# Fitting a minibinder to the helical surface of MazG

How do you cover a greasy patch that has charges running through it? That is the problem posed by this site on MazG, a nucleotide pyrophosphohydrolase from the Terrabacteria group. Its helices present leucine, valine and alanine right beside arginine and glutamate. A binder has to shield the hydrocarbon from water while leaving the charged groups either wet or paired.

The target sequence: MPDHSAAVRAFHEAIGMELPDTPQLPSLAVQALRQTLLQEEYTELQAAVNAGDLVAIAQEAADLLYVTYGLCLTYGIDLNPVFAEVHRANLAKTTGPRRADGKQLKPADWQPPDVASVLAQQAPPFRDA

The starting design, a 63-residue minibinder with three helices: DNDEREIRQTARELLAMMMDDKSREEIEEIVDRIVDAFEEKGPESVEEAREAIREVLEEAKED

Co-folded model of the target and the binder:
């Protein structure tokens, strides 16, 4: 599978950004700018969908993913293993019983994604020096 | 100082996506206006900072 986090990291390093090594909140200004980026790309995807423009839909969907990875990188988050844990939880929901009206129920022992543990594994090990 | 550098690079990324018809010089002027707005308004939350950004961007689109 393509490593989207690595690709987006390479881009941001190429334009001279110093990205955090561990999950953390950046400055309020960076948080706001990253949120504005997401909103803009979502708005462009929405406009492409409304226009029925399949090429624009594909491009804007990729752009939205790109800026989502960019947001996570400025927060020091590797999104790839977080996505995998979310996927595990989502897929597990489909193993439960179906109700008579066809609604898919999650199993009784379903566990939500444990994102805190995933992020804790992204902190670098403590150095002795 | 490191914060300002990150703010400017992030703003450049945003403007490159939003305003593909503006020159490099025009982009840097809008980046300056964003940084000035943060300094002048001193936002204390992400939502306040977003509003400051939105005001600059709306004004720049009319330019």
């Amino acid at each position: 599978m393509p490593d989207h986090s690595a690709a987006v990291r390479a881009f941001h390093e190429a334009i001279g950004m110093e990205l955090p090594d561990t999950p953390q909140l950046p400055s309020l200004a960076v948080q706001a700018l990253r949120q504005t980026l997401l909103q803009e790309e979502y708005t462009e995807l929405q406009a492409a969908v409304n226009a029925g423009d399949l090429v624009a839909i594909a491009q804007e969907a990729a752009d939205l993913l790109y800026v989502t990875y960019g947001l996570c990188l400025t927060y020091g988050i590797d999104l790839n293993p977080v996505f995998a844990e979310v996927h595990r939880a989502n897929l597990a929901k489909t193993t439960g019983p179906r109700r008579a009206d066809g609604k898919q129920l999650k199993p009784a022992d379903w566990q939500p994604p444990d994102v805190a543990s995933v992020l804790a594994q992204q902190a670098p090990p403590f150095r002795d020096a | 100082d490191n914060d300002e550098r990150e703010i400017r690079q992030t703003a450049r990324e945003l403007l490159a996506m939003m305003m593909d018809d503006k020159s490099r010089e025009e982009i840097e002027e809008i980046v300056d206006r964003i940084v000035d707005a943060f300094e002048e308004k001193g936002p204390e939350s992400v939502e306040e900072a977003r509003e400051a950004i939105r005001e600059v961007l709306e004004e720049a689109k009319e330019d």

All structures here, and the effect of every swap, are computed rather than measured. Each variant is made from the best design so far, the incumbent, and compared with it.

## The contact faces of helices 1 and 3

Is binding up, down or flat after M17F? Up, by prediction, and the variant becomes the incumbent. On binder helix 1, Met17 rests against the target's Leu37, Glu41 and Val67. Phe17 keeps those neighbours and also reaches target Asp63. A broad, rigid ring plausibly fills this space better than a flexible methionine. Elsewhere, binder Lys61 gains a salt bridge to target Glu40, while binder Ile53 loses touch with target Ala32 and Leu33.

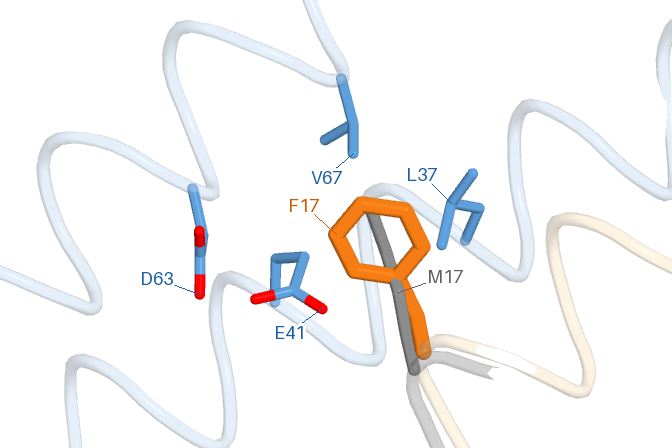
M17F, with the old side chain in gray, the new one in orange, and target Leu37, Glu41, Asp63 and Val67 in blue. Each close-up shows one of several predicted models, with close polar atoms joined by dashes; the text follows the consensus of the predictions, so the two can differ.

Would a colleague be right to think that T10H/A49Y binds more poorly than the incumbent? No, it is predicted to bind more strongly, and both swaps carry forward with Phe17. On helix 1, Thr10 meets target Leu33 and Arg34. His10 extends that reach to target Met17, Val30 and Thr74 and hydrogen-bonds to Arg34, a polar ring serving a mixed surface.

On helix 3, Ala49 only grazes target Leu28 and Ala32, whereas Tyr49 lies against both and against Ala29. Binder Val46 also gains target Leu28, and binder Ile53 regains Ala32, though the Lys61 salt bridge disappears. Both new rings cover more of the target, but they arrive together, so neither can claim the credit.

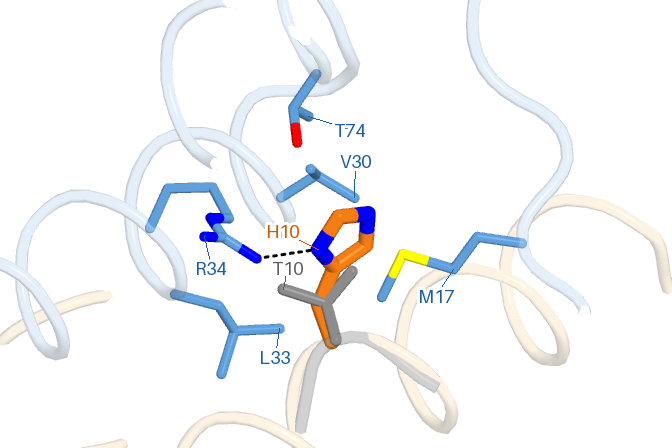
T10H among target Met17, Val30, Leu33, Arg34 and Thr74.

## The basic side chains of helix 3

Say we put K61R into the binder: gain, loss or no real change? No real change is predicted, so Lys61 stays. Near the end of helix 3, the lysine has no lasting partner on the target, while arginine forms a salt bridge with target Glu40. Exposed ion pairs often earn little because water already solvates both charges well, which may be the case here.

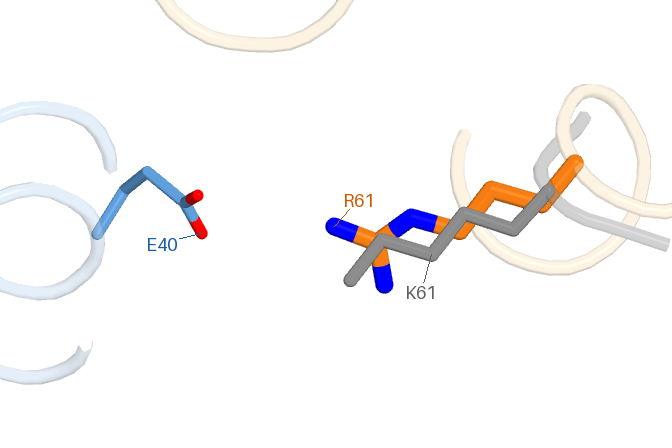
K61R beside target Glu40.

Does R50K send binding up, down or nowhere? Predicted binding is flat, and the incumbent keeps Arg50. Both side chains lean on target Ala32 and Gln35, but arginine hydrogen-bonds to target Thr36 and lysine to Gln35. It looks like an even trade between long chains with charged tips.

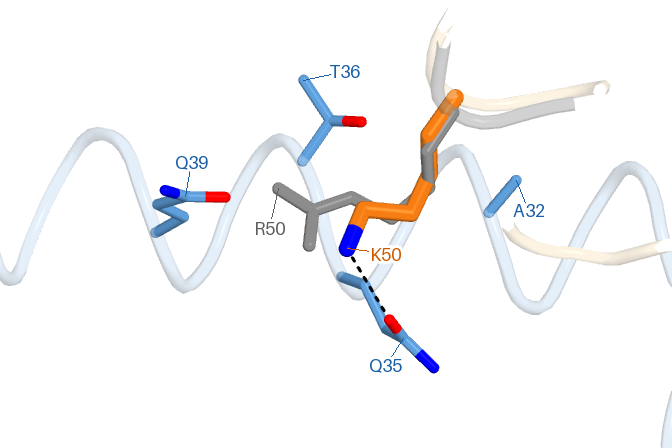
R50K with target Ala32, Gln35, Thr36 and Gln39.

## The middle of helix 1 and the start of helix 3

Is it true that Q9P weakens binding? No, computed binding is comparable, and the incumbent stands. Binder Gln9 touches target Met17 and hydrogen-bonds to the backbone of Gly16 in the same target loop. Proline keeps the Met17 contact and loses the bond, while binder Glu6 picks up one to target Ser27. That may compensate, though the contacts do not explain why helix 1 tolerates a proline.

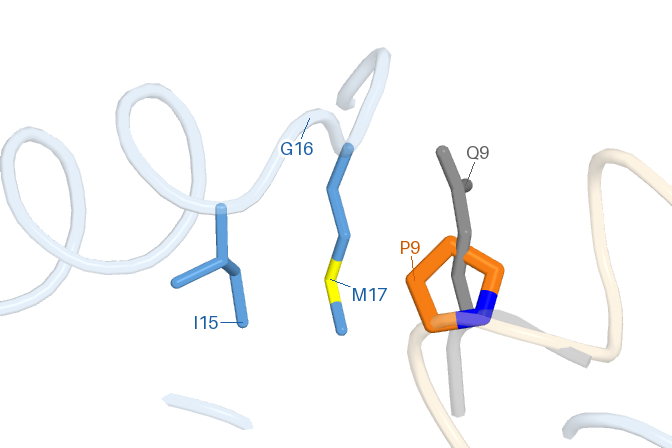
Q9P next to target Ile15, Gly16 and Met17.

Suppose we build H10N/Y49I: does binding gain, lose or hold? The prediction is a large loss, and neither swap is kept. Asn10 still hydrogen-bonds to target Arg34 and touches Leu33, but gives up the histidine's contacts with target Met17, Val30 and Thr74. Binder Glu6 and Gln9 lose their partners too. Ile49 meets the same target residues as the tyrosine. That makes position 10 the likelier culprit, although the paired swaps leave it unproven.

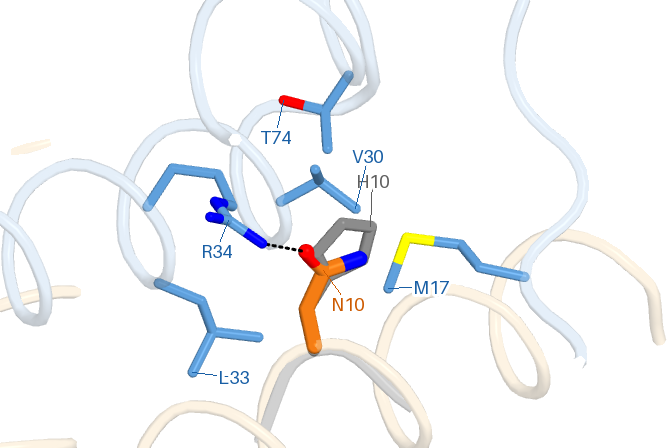
H10N among target Met17, Val30, Leu33, Arg34 and Thr74.

Up, down or flat after S45L? Far down in the prediction, so Ser45 remains. The serine sits in the binder loop leading into helix 3 and just brushes target Leu28. The leucine variant cannot be placed reliably on the target, so there are no new contacts to interpret. Serine often caps the start of a helix, and losing such a cap is one possible cause.

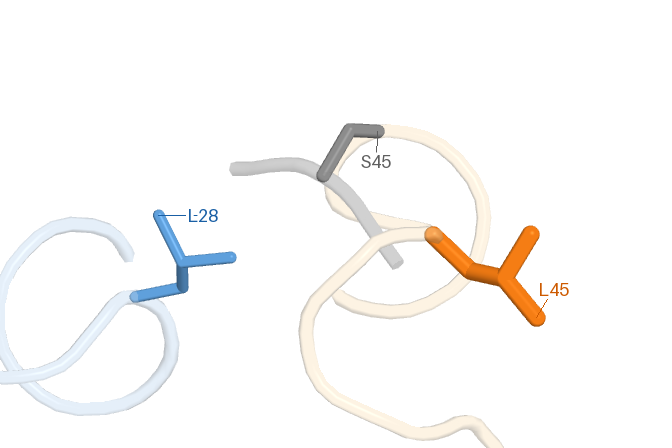
S45L near target Leu28, with the variant laid onto the incumbent's pose.

## Along the target helix from Leu28 to Leu37

A colleague expects L14K/R50K to bind more poorly; is that so? Yes, predicted binding is much weaker, and the incumbent holds. On helix 1, Leu14 nestles against target Thr36 and Leu37. Lys14 keeps both contacts and adds a hydrogen bond to Thr36, while Lys50 again bonds to target Gln35 instead of Thr36. Since R50K alone makes little difference, L14K is the probable cause. A hydrogen bond may not repay the cost of pulling a charge out of water and setting it against a leucine.

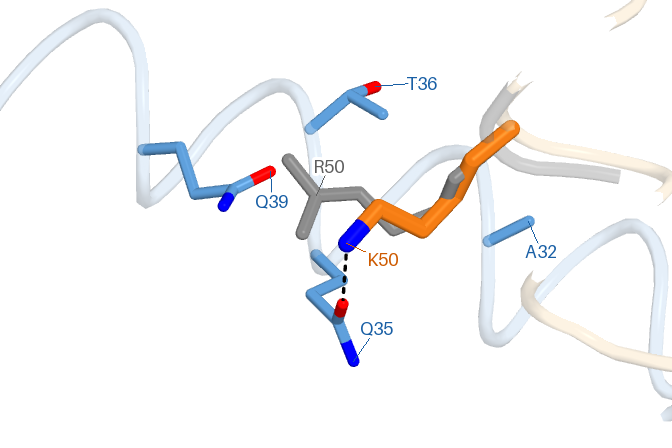
The R50K swap of L14K/R50K, with target Ala32, Gln35, Thr36 and Gln39.

If we introduce Y49A/R50W on helix 3, is it a gain, a loss or neither? A large computed loss, and both swaps are dropped. Ala49 merely skims the target Leu28 and Ala32 that tyrosine covers, and binder Val46 also loses Leu28. Trp50 lies against target Gln35 and Thr36 but lacks the arginine's Ala32 contact and Thr36 hydrogen bond. Uncovering the nonpolar patch is a plausible cost, but either swap could be responsible.

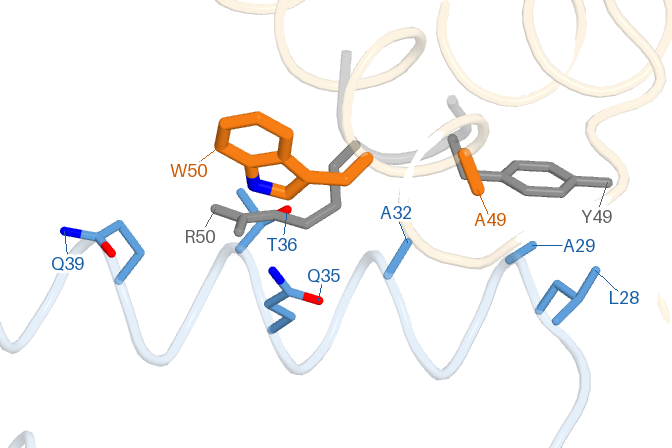
Y49A/R50W with target Leu28, Ala29, Ala32, Gln35, Thr36 and Gln39.

Does binding rise, fall or stay level with I7V? It stays level in the prediction, and Ile7 is retained. This helix 1 isoleucine sits against target Ala29, whereas the shorter valine makes only glancing contact with target Ala29, Val30 and Leu33. The closer contact apparently contributes little.

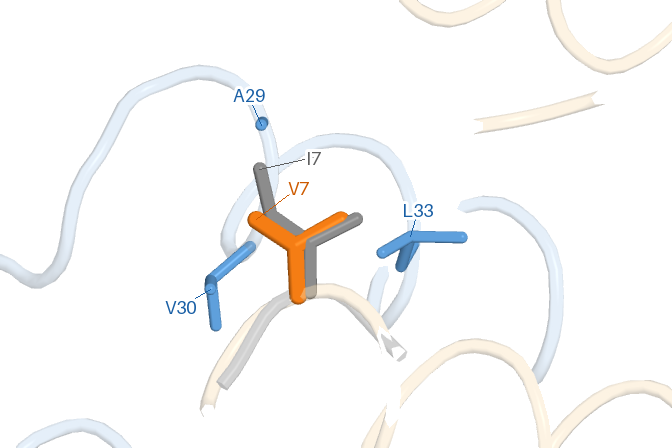
I7V facing target Ala29, Val30 and Leu33.

Is it fair to suspect that L57D binds worse than the incumbent? Yes, it is predicted to be far worse, so Leu57 stays. On helix 3, the leucine hardly reaches target Thr36, and the aspartate variant has no dependable bound arrangement. Target contacts therefore cannot explain the drop. Leu57 may help hold the binder's own helices together, a job that a short, charged side chain would do poorly.

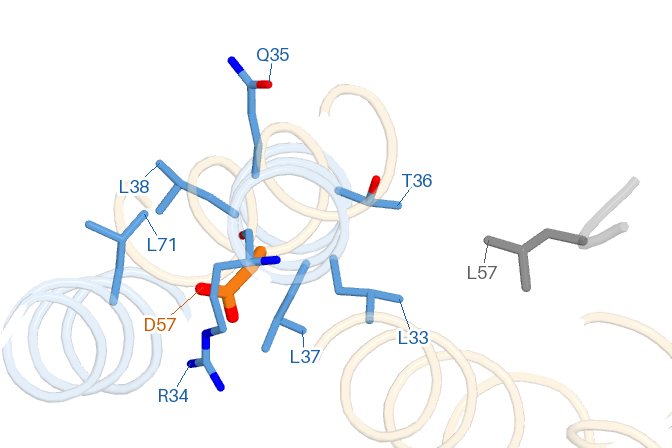
L57D laid onto the incumbent's pose, with target Leu33 through Leu38 and Leu71.

Say we make I7L: gain, loss or no real change? A predicted loss, and Ile7 again stays. Leucine keeps the contact with target Ala29 and adds Leu33. However, binder Glu6 loses target Val30, and binder Gln9 moves its hydrogen bond from the backbone of target Gly16 to that of Ile15. Isoleucine and valine both branch next to the backbone, while leucine branches farther out, which may nudge helix 1 into a poorer fit.

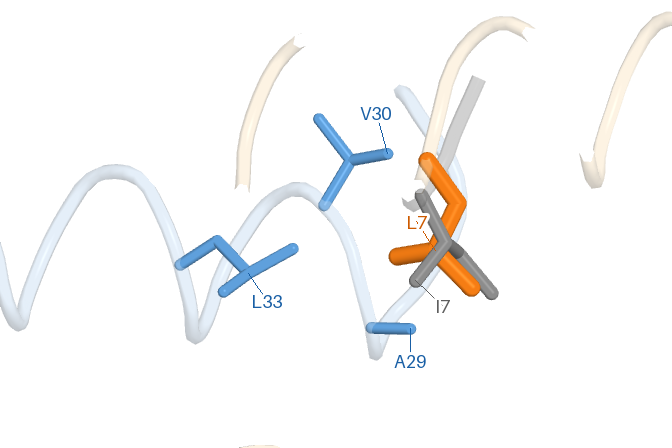
I7L facing target Ala29, Val30 and Leu33.

## Around target Val30 and Glu40

Is binding up, down or flat with R54K/K61R? Flat, as computed, so neither helix 3 swap is adopted. Position 54 makes no persistent target contact as arginine or lysine. Arg61 again forms the salt bridge to target Glu40 that Lys61 lacks, and again brings no evident benefit.

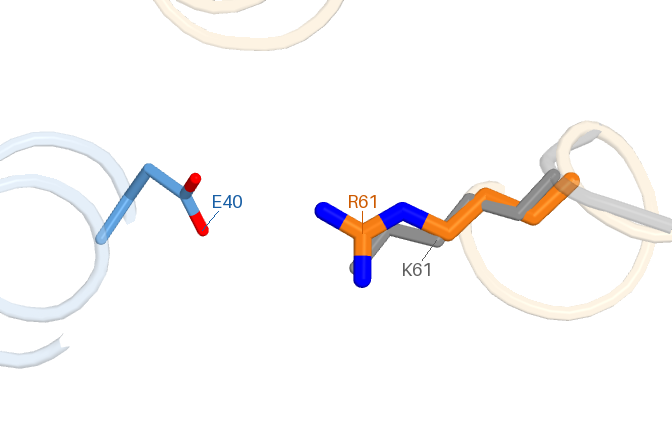
The K61R swap of R54K/K61R, beside target Glu40.

Should we believe a colleague who says E6D weakens binding? No, the modelled binding is comparable, and the incumbent is unchanged. Early in helix 1, Glu6 rests on target Val30. Aspartate carries the same charge on a shorter chain and scarcely reaches that valine, suggesting that the contact is dispensable.

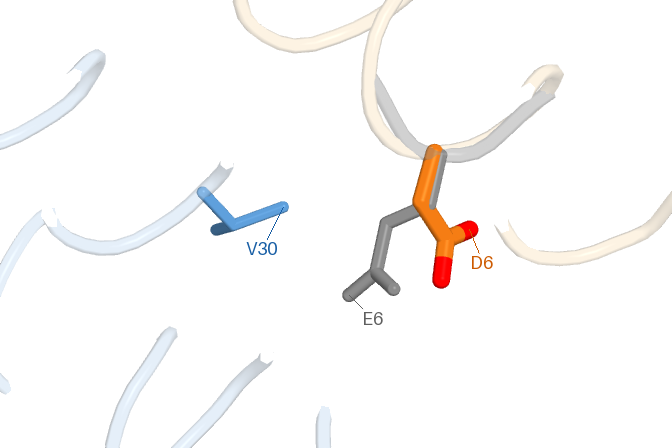
E6D beside target Val30.

Suppose the binder carries E6D/L14Y: gain, loss or much the same? A loss is predicted, and the variant is set aside. Asp6 again falls back from target Val30. Tyr14 keeps the leucine's contacts with target Thr36 and Leu37 and hydrogen-bonds to Glu40. Binder Met18 and Lys61 gain contacts, while binder Glu13, Val46 and Ile53 lose target Leu37, Leu28 and Ala32, respectively. With E6D neutral alone, the evidence points to L14Y, whose bulk may shift the binder on the target.

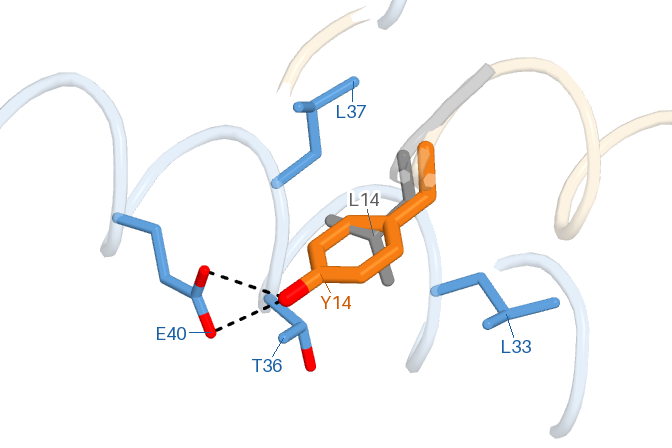
L14Y with target Leu33, Thr36, Leu37 and Glu40.

Up, down or flat after E6M/L14W? Sharply down, by prediction, and the incumbent stays. Met6 touches target Glu18 where Glu6 touches Val30. Trp14 adds target Leu33 and Glu40 to the leucine's neighbours and hydrogen-bonds to Glu40, and binder Ile7 also gains Leu33. Crowding at position 14 would agree with the tyrosine result, but E6M is untested alone and may share the blame.

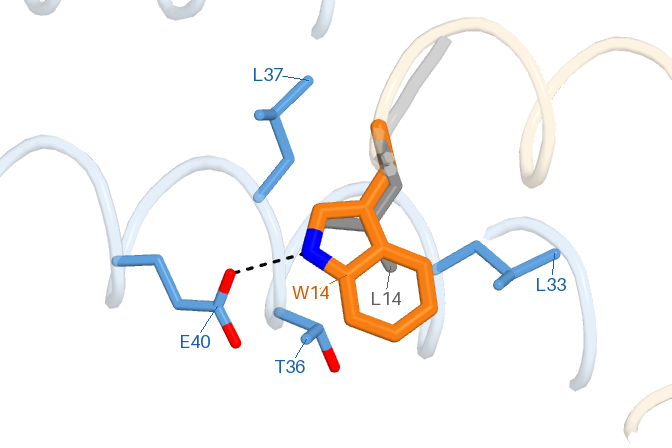
L14W with target Leu33, Thr36, Leu37 and Glu40.

## The interface as a whole

The best design carries T10H/M17F/A49Y and is predicted to bind far better than the start, with a confidently modelled interface.

Its sequence: DNDEREIRQHARELLAFMMDDKSREEIEEIVDRIVDAFEEKGPESVEEYREAIREVLEEAKED

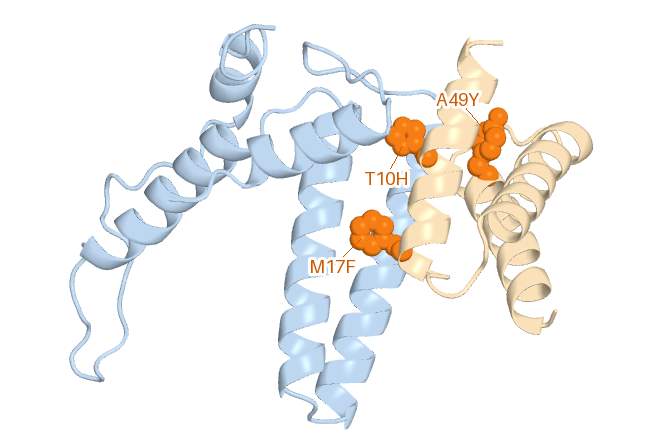
The final complex, with the target in pale blue, the binder in pale orange and the T10H/M17F/A49Y side chains as orange spheres.

The predictions favor rings in particular places on the binder: Phe17 against target Leu37 and Val67, His10 spanning target Met17, Val30 and Leu33 while bonding to Arg34, and Tyr49 over target Leu28, Ala29 and Ala32. Only Phe17 is tested alone, so the other two are supported as a pair. Binder Glu13, never varied, supplies a salt bridge to target Arg34 and a hydrogen bond to His12.

Between the helix 1 rings, position 14 does best as leucine, modest in size and nonpolar. Position 7 suits isoleucine or valine, and position 50 takes arginine or lysine. The conservative swaps at binder positions 6, 54 and 61 change little.

The predictions argue against charge or extra bulk at position 14, leucine at 7 or 45, and aspartate at 57, even though the last two positions hardly meet the target. No variant improves simply by adding a hydrogen bond or salt bridge. What they favor is close coverage of the target's nonpolar patches, by side chains that fit without displacing their neighbours.